Researcher: The target is NAD(P)H-quinone oxidoreductase subunit I, chloroplastic, from Methanosarcinales.

Target sequence: MANQMSFKKVKVSEECVGCGVCETVCPVNNLLEDGAEFDPDRAKLAIKVTNGEAAVDEEVCLTCGTCTFNCPSGAVYAEYEPRAS

Starting minibinder: SNADLLKRIIRNFGRRLRALVYRNGGRKARAIAREVDDDVERAADALTDEISLMELAFIMGAINRKAQRRLA

Modeller: Every structure and effect here is predicted, and none comes from measurement.

Researcher: Is the A57S variant a better binder than the starting design?

Modeller: No, they're predicted to be on par. A57, in the binder's third helix, rests against the target's T66. Serine adds a hydroxyl, but its contacts are uncertain because the variant has no reliable pose.

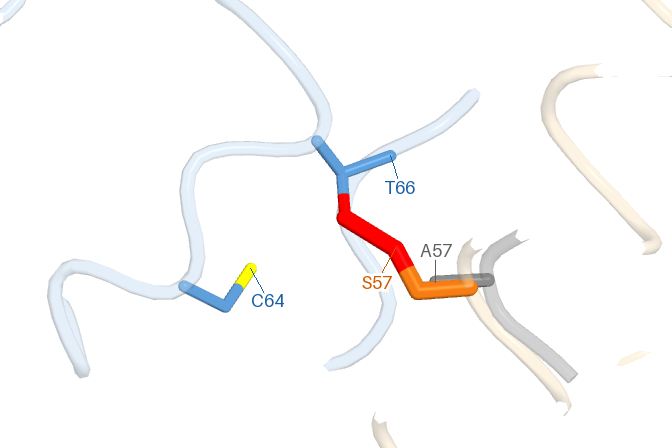
A57S near the target's C64 and T66, with the old side chain gray, the new one orange and target residues blue. Here and below, any dashes link polar atoms that lie close in one sampled model; the discussion ignores those that don't recur across predictions.

Researcher: What is the expected affinity change for R16Y?

Modeller: A decrease. R16, in the first helix, lies against the target's T24 and hydrogen-bonds to N30 and the backbone of N29. Tyrosine's placement is unclear, but a rigid ring probably cannot reproduce those bonds.

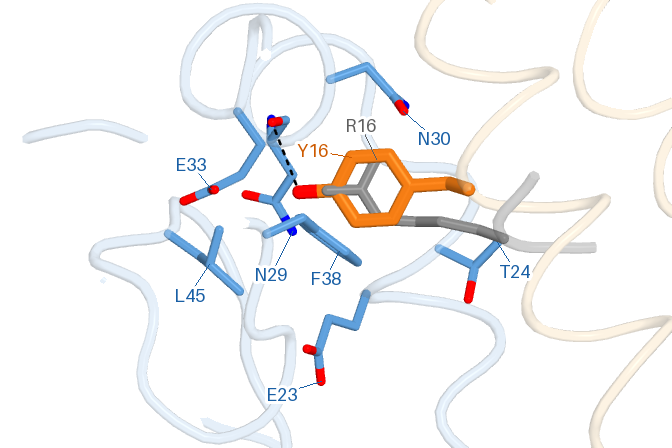
R16Y with the target's E23, T24, N29, N30 and E33.

Researcher: Were the binder to carry F13L, how would it fare?

Modeller: Likely worse. F13, also in the first helix, covers the target's T24 and V25 and makes a backbone hydrogen bond to N30. The variant isn't placed dependably, though the smaller leucine may cover that patch less well.

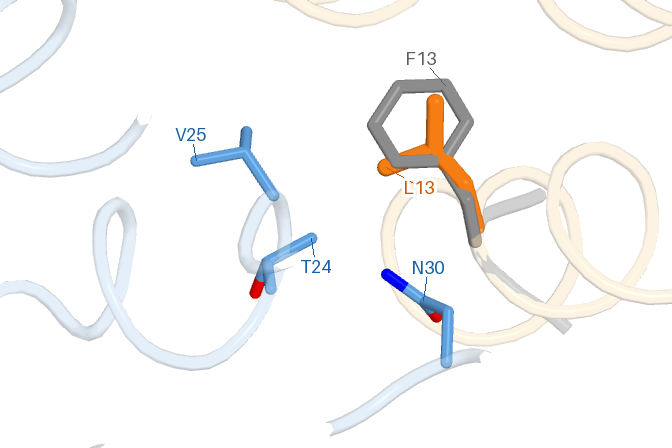
F13L with the target's T24, V25 and N30.

Researcher: Does G61A make a better binder?

Modeller: No, it's predicted to be poorer. G61, in the third helix, only grazes the target's N70. Alanine offers that amide no side-chain hydrogen bond, but without a trustworthy pose the cause stays open.

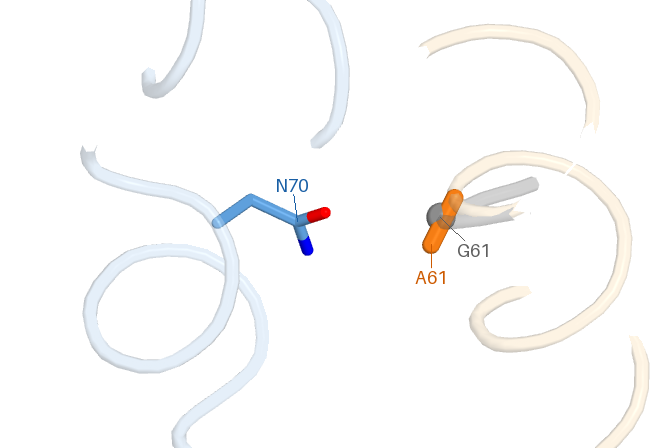
G61A beside the target's N70.

Researcher: What change in affinity is expected from R8Q?

Modeller: None to speak of. R8, in the first helix, forms a salt bridge with the target's D34, whereas glutamine just brushes N30 and D34. That bridge seems dispensable.

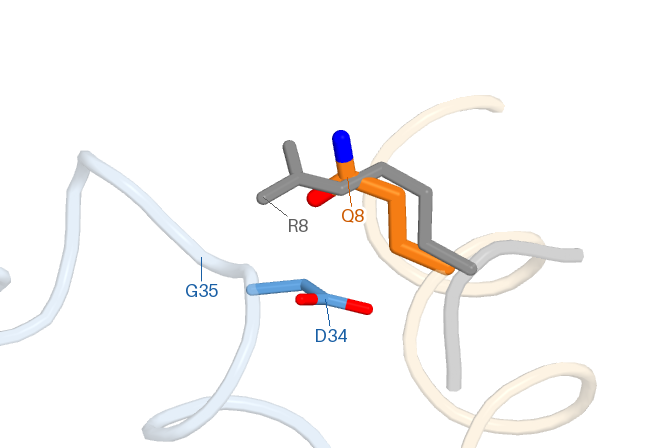
R8Q near the target's D34 and G35.

Researcher: How would the binder fare with R16D?

Modeller: Likely worse. The pose is uncertain, but aspartate is short and brings negative charge near the target's E23 and E33. Since tyrosine also loses, arginine's reach and hydrogen-bond donors probably matter.

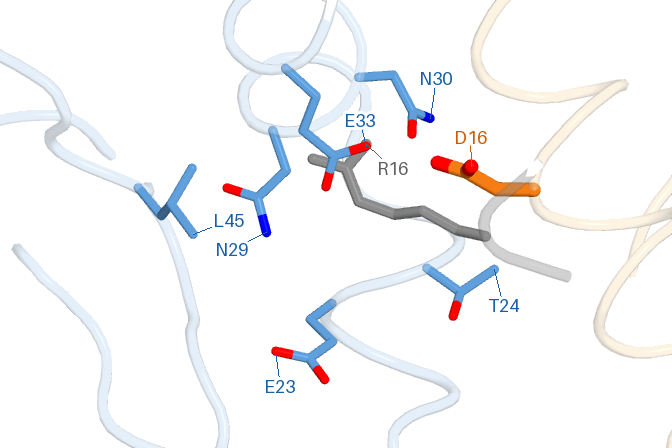
R16D with the target's E23, T24, N29, N30 and E33.

Researcher: Is R30D+A46R+A62R better than the best design so far?

Modeller: No, they're level in the predictions. Binder positions 30 and 46 are in the second helix and 62 is in the third. None contacts the target consistently before or after, which may be why these charge changes are tolerated.

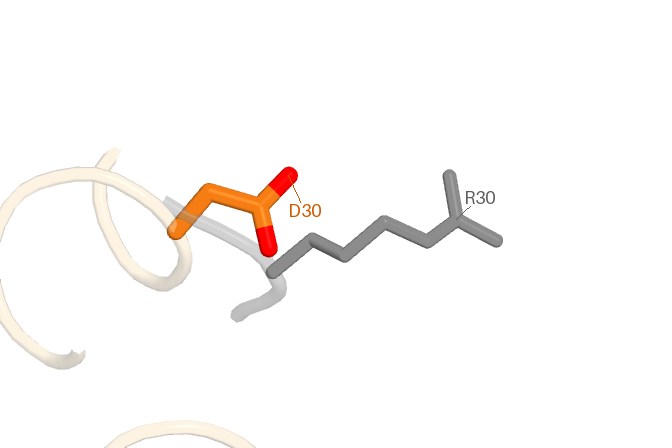
R30D, with no target residue close enough to be drawn.

Researcher: What should I9A do to affinity?

Modeller: A large increase is predicted, making this the best design so far. In the first helix, alanine keeps isoleucine's contacts with the target's N30 and L31. The binder's L5 leaves L31, but its L20, L53 and A57 gain contacts with the target's T24, L31 and P27, respectively. I infer that less bulk lets both helices settle more snugly.

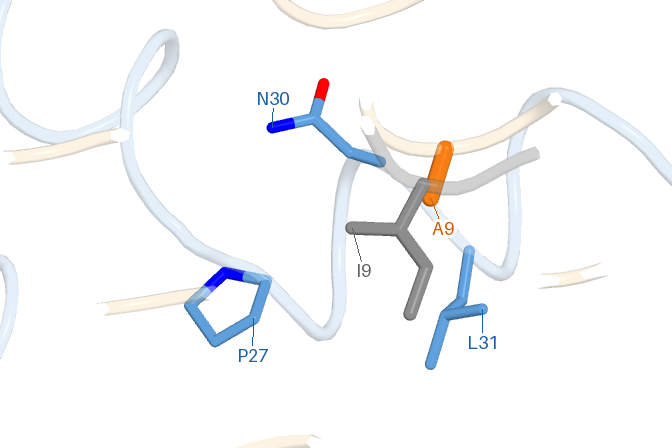
I9A with the target's P27, N30 and L31.

Researcher: Suppose that design also carries R8H+R15Y+L17N. How does it fare?

Modeller: Likely far worse. Before these first-helix mutations, R8 rests on the target's D34, R15 forms a salt bridge with E33, and L17 skims T24. Removing two positive charges beside an acidic loop could hurt, but no reliable pose emerges and no single mutation can be blamed.

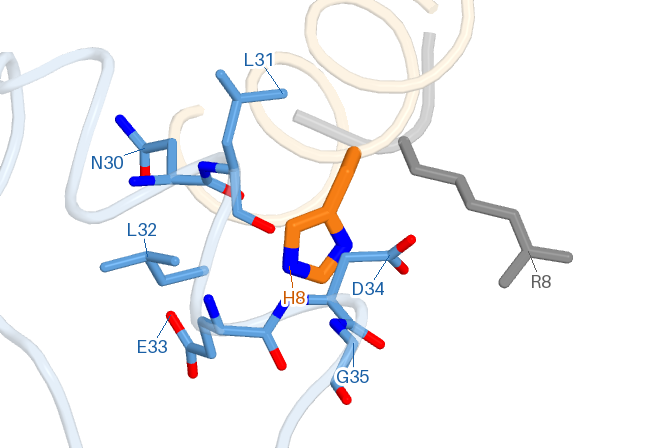
R8H, laid onto the earlier design's pose, near the target's L31, E33 and D34.

Researcher: Is the G61T version a better binder?

Modeller: Yes, it's predicted to be better, and becomes the best design so far. Where glycine hardly reaches the target's N70, threonine sits against it and forms a hydrogen bond. The binder's R65 switches its bond from N70 to the backbone of the target's F69. Alanine lost here in the starting design, so the hydroxyl may be what helps.

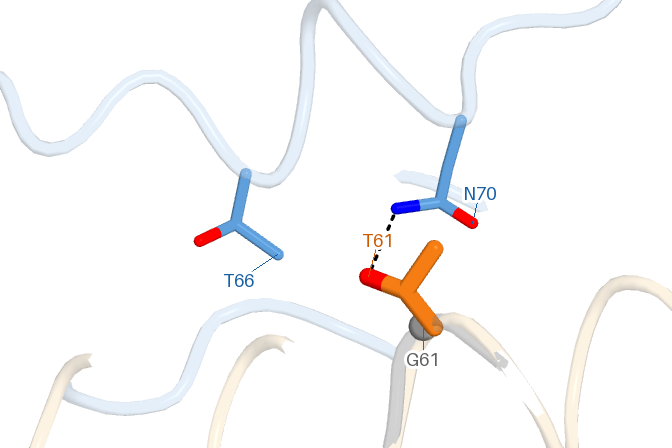
G61T with the target's T66 and N70.

Researcher: What affinity change is expected for M60L?

Modeller: Essentially none, so it isn't kept. Both hydrophobic side chains lie on the target's P27 from the third helix. The binder's L56 gains the target's P27 and L31, while its L53 loses L31 and its A57 loses P27, apparently an even trade.

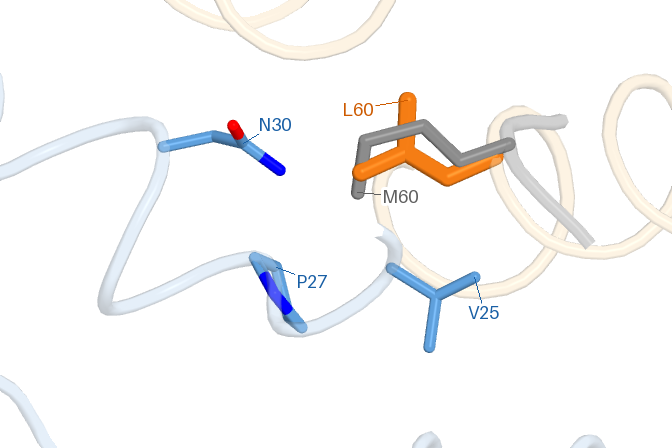
M60L with the target's V25, P27 and N30.

Researcher: And were the binder to carry R8L?

Modeller: It would likely do worse. R8 now only brushes the target's E33 and D34, and leucine brushes E33 alone, so the contacts explain little. Given that glutamine was tolerated earlier, this acidic loop may prefer a polar neighbour.

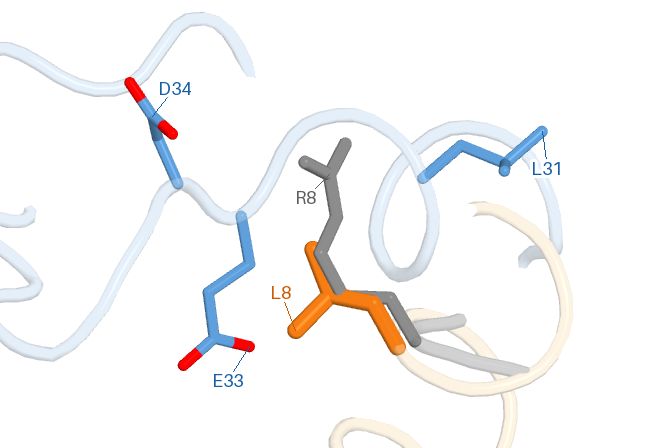
R8L near the target's L31, E33 and D34.

Researcher: Does L17K+A57S+M60L bind better than the best design so far?

Modeller: Yes, by prediction, and all three mutations carry forward. K17 lies against the target's T24, which leucine only skimmed. S57 trades contact with the target's P27 for a hydrogen bond to T66, and L60 covers V25 as well as P27. The binder's L56 gains the target's P27 and L31, and its L53 moves from L31 to L62, although R16 loses its bonds to E23 and N30.

Researcher: Which mutation is responsible?

Modeller: That can't be separated. A57S and M60L were each neutral in earlier designs, and L17K never appears alone.

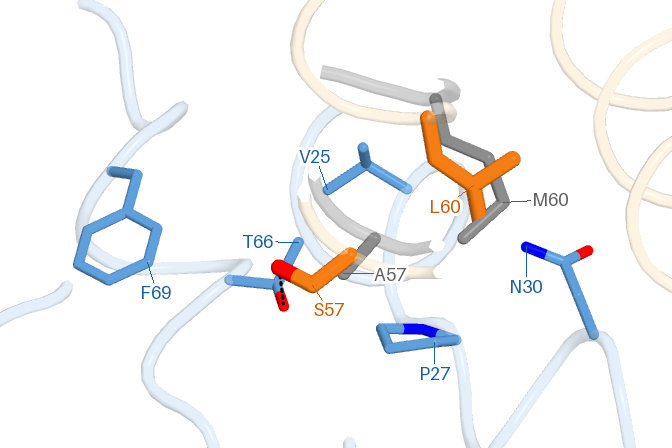
M60L and A57S with the target's V25, P27, N30, T66 and F69.

Researcher: What is the expected effect of A9N on affinity?

Modeller: A large decrease. Asparagine keeps alanine's contacts with the target's N30 and L31 and adds a hydrogen bond to the P27 backbone. However, the binder's R8 and N12 lose their bonds to the target's E33 backbone, suggesting that the larger residue displaces the first helix.

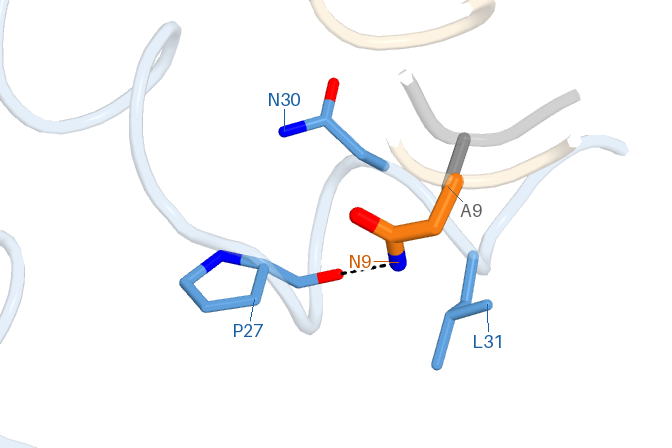
A9N with the target's P27, N30 and L31.

Researcher: How would the design fare with A9I, restoring isoleucine?

Modeller: Likely worse. Isoleucine touches the target's P27 and L31 but leaves N30. The binder's L5 and N64 gain packing, yet both bonds to the target's E33 backbone disappear, and the binder's L20 leaves the target's G20. Bulk again seems costly.

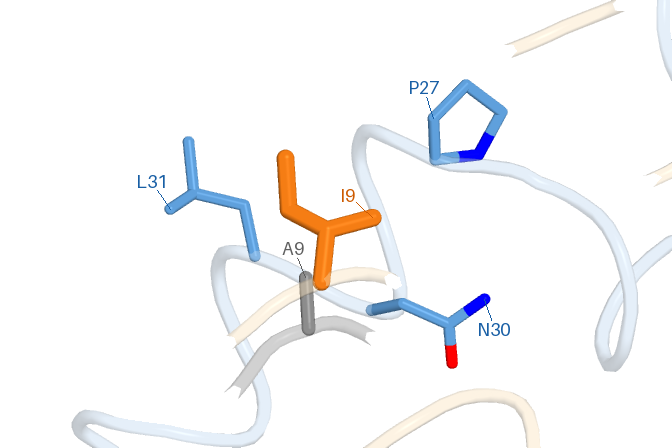
A9I with the target's P27, N30 and L31.

Researcher: Is A9V better than the best design so far?

Modeller: No, it's predicted to be much poorer. Valine adds the target's P27 to alanine's contacts, but the binder's R8, L20 and M54 lose their interactions with the target's E33 backbone, G20 and C64, respectively. Even valine appears too large, though size doesn't explain why it costs more than isoleucine.

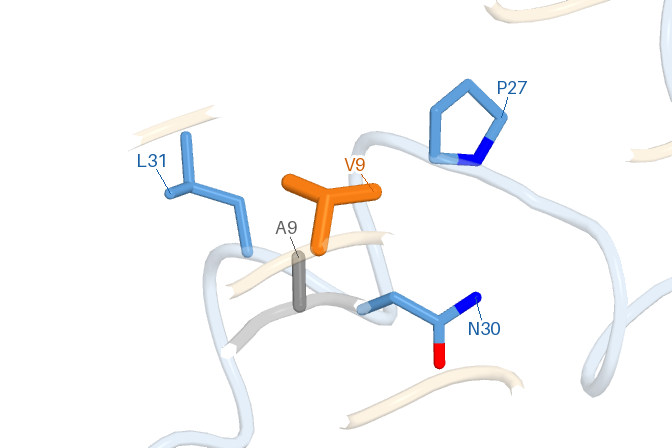
A9V with the target's P27, N30 and L31.

Researcher: What affinity change is expected for A9Y+T61N+N64H?

Modeller: A large decrease, with a shifted pose. Y9 leaves the target's L31 for V25 and P27, bonding to the V25 backbone. N61 still bonds to the target's N70 and also reaches V21. H64, in the third helix, swaps the target's V25 and N70 for G20, V21, T24 and a bond to the C19 backbone. The binder's R8 and N12 lose interactions with the target's E33, and F13 loses V25. Crowding at position 9 would fit, but tyrosine's effect isn't isolated.

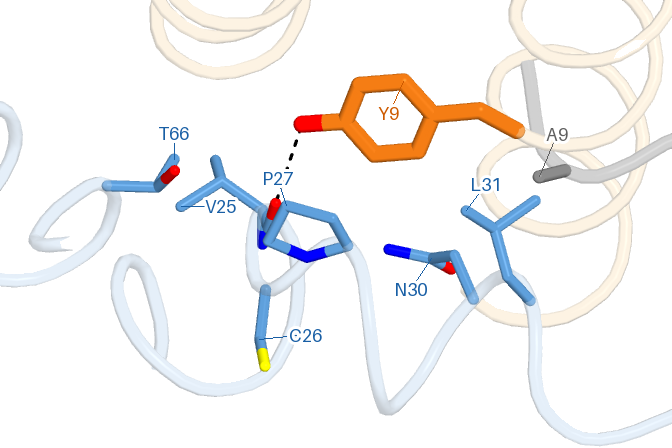
A9Y with the target's V25, P27, N30 and L31.

Researcher: Which design is best overall?

Modeller: The one carrying I9A+L17K+A57S+M60L+G61T. It has a confidently modelled interface and is predicted to bind far better than the start.

Final sequence: SNADLLKRAIRNFGRRKRALVYRNGGRKARAIAREVDDDVERAADALTDEISLMELSFILTAINRKAQRRLA

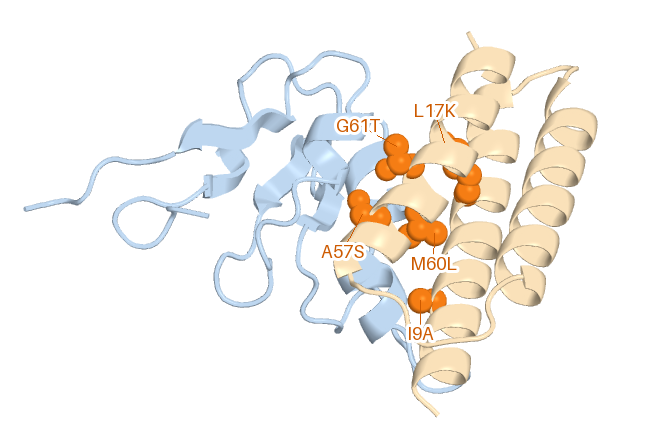
The final complex, with the target pale blue, the binder pale orange and side chains that differ from the start as orange spheres.

Researcher: What does this target want from a binder?

Modeller: In the binder's first helix, the predictions favor a small alanine at 9 against the target's N30 and L31, phenylalanine at 13 over T24 and V25, and arginine at 16. That arginine and R15 end up forming salt bridges with the target's E33, whose backbone bonds to the binder's R8 and N12.

In the third helix, they favor threonine at 61, which joins the binder's N64 in hydrogen-bonding to the target's N70. Hydrophobic residues at 53, 56 and 60 cover the target's P27. Lysine at 17, serine at 57 and leucine at 60 are favored as a set.

They argue against anything larger than alanine at 9, leucine at 8 or 13, tyrosine or aspartate at 16, and alanine at 61. Above all, an added contact isn't favored when it costs the binder its fit elsewhere.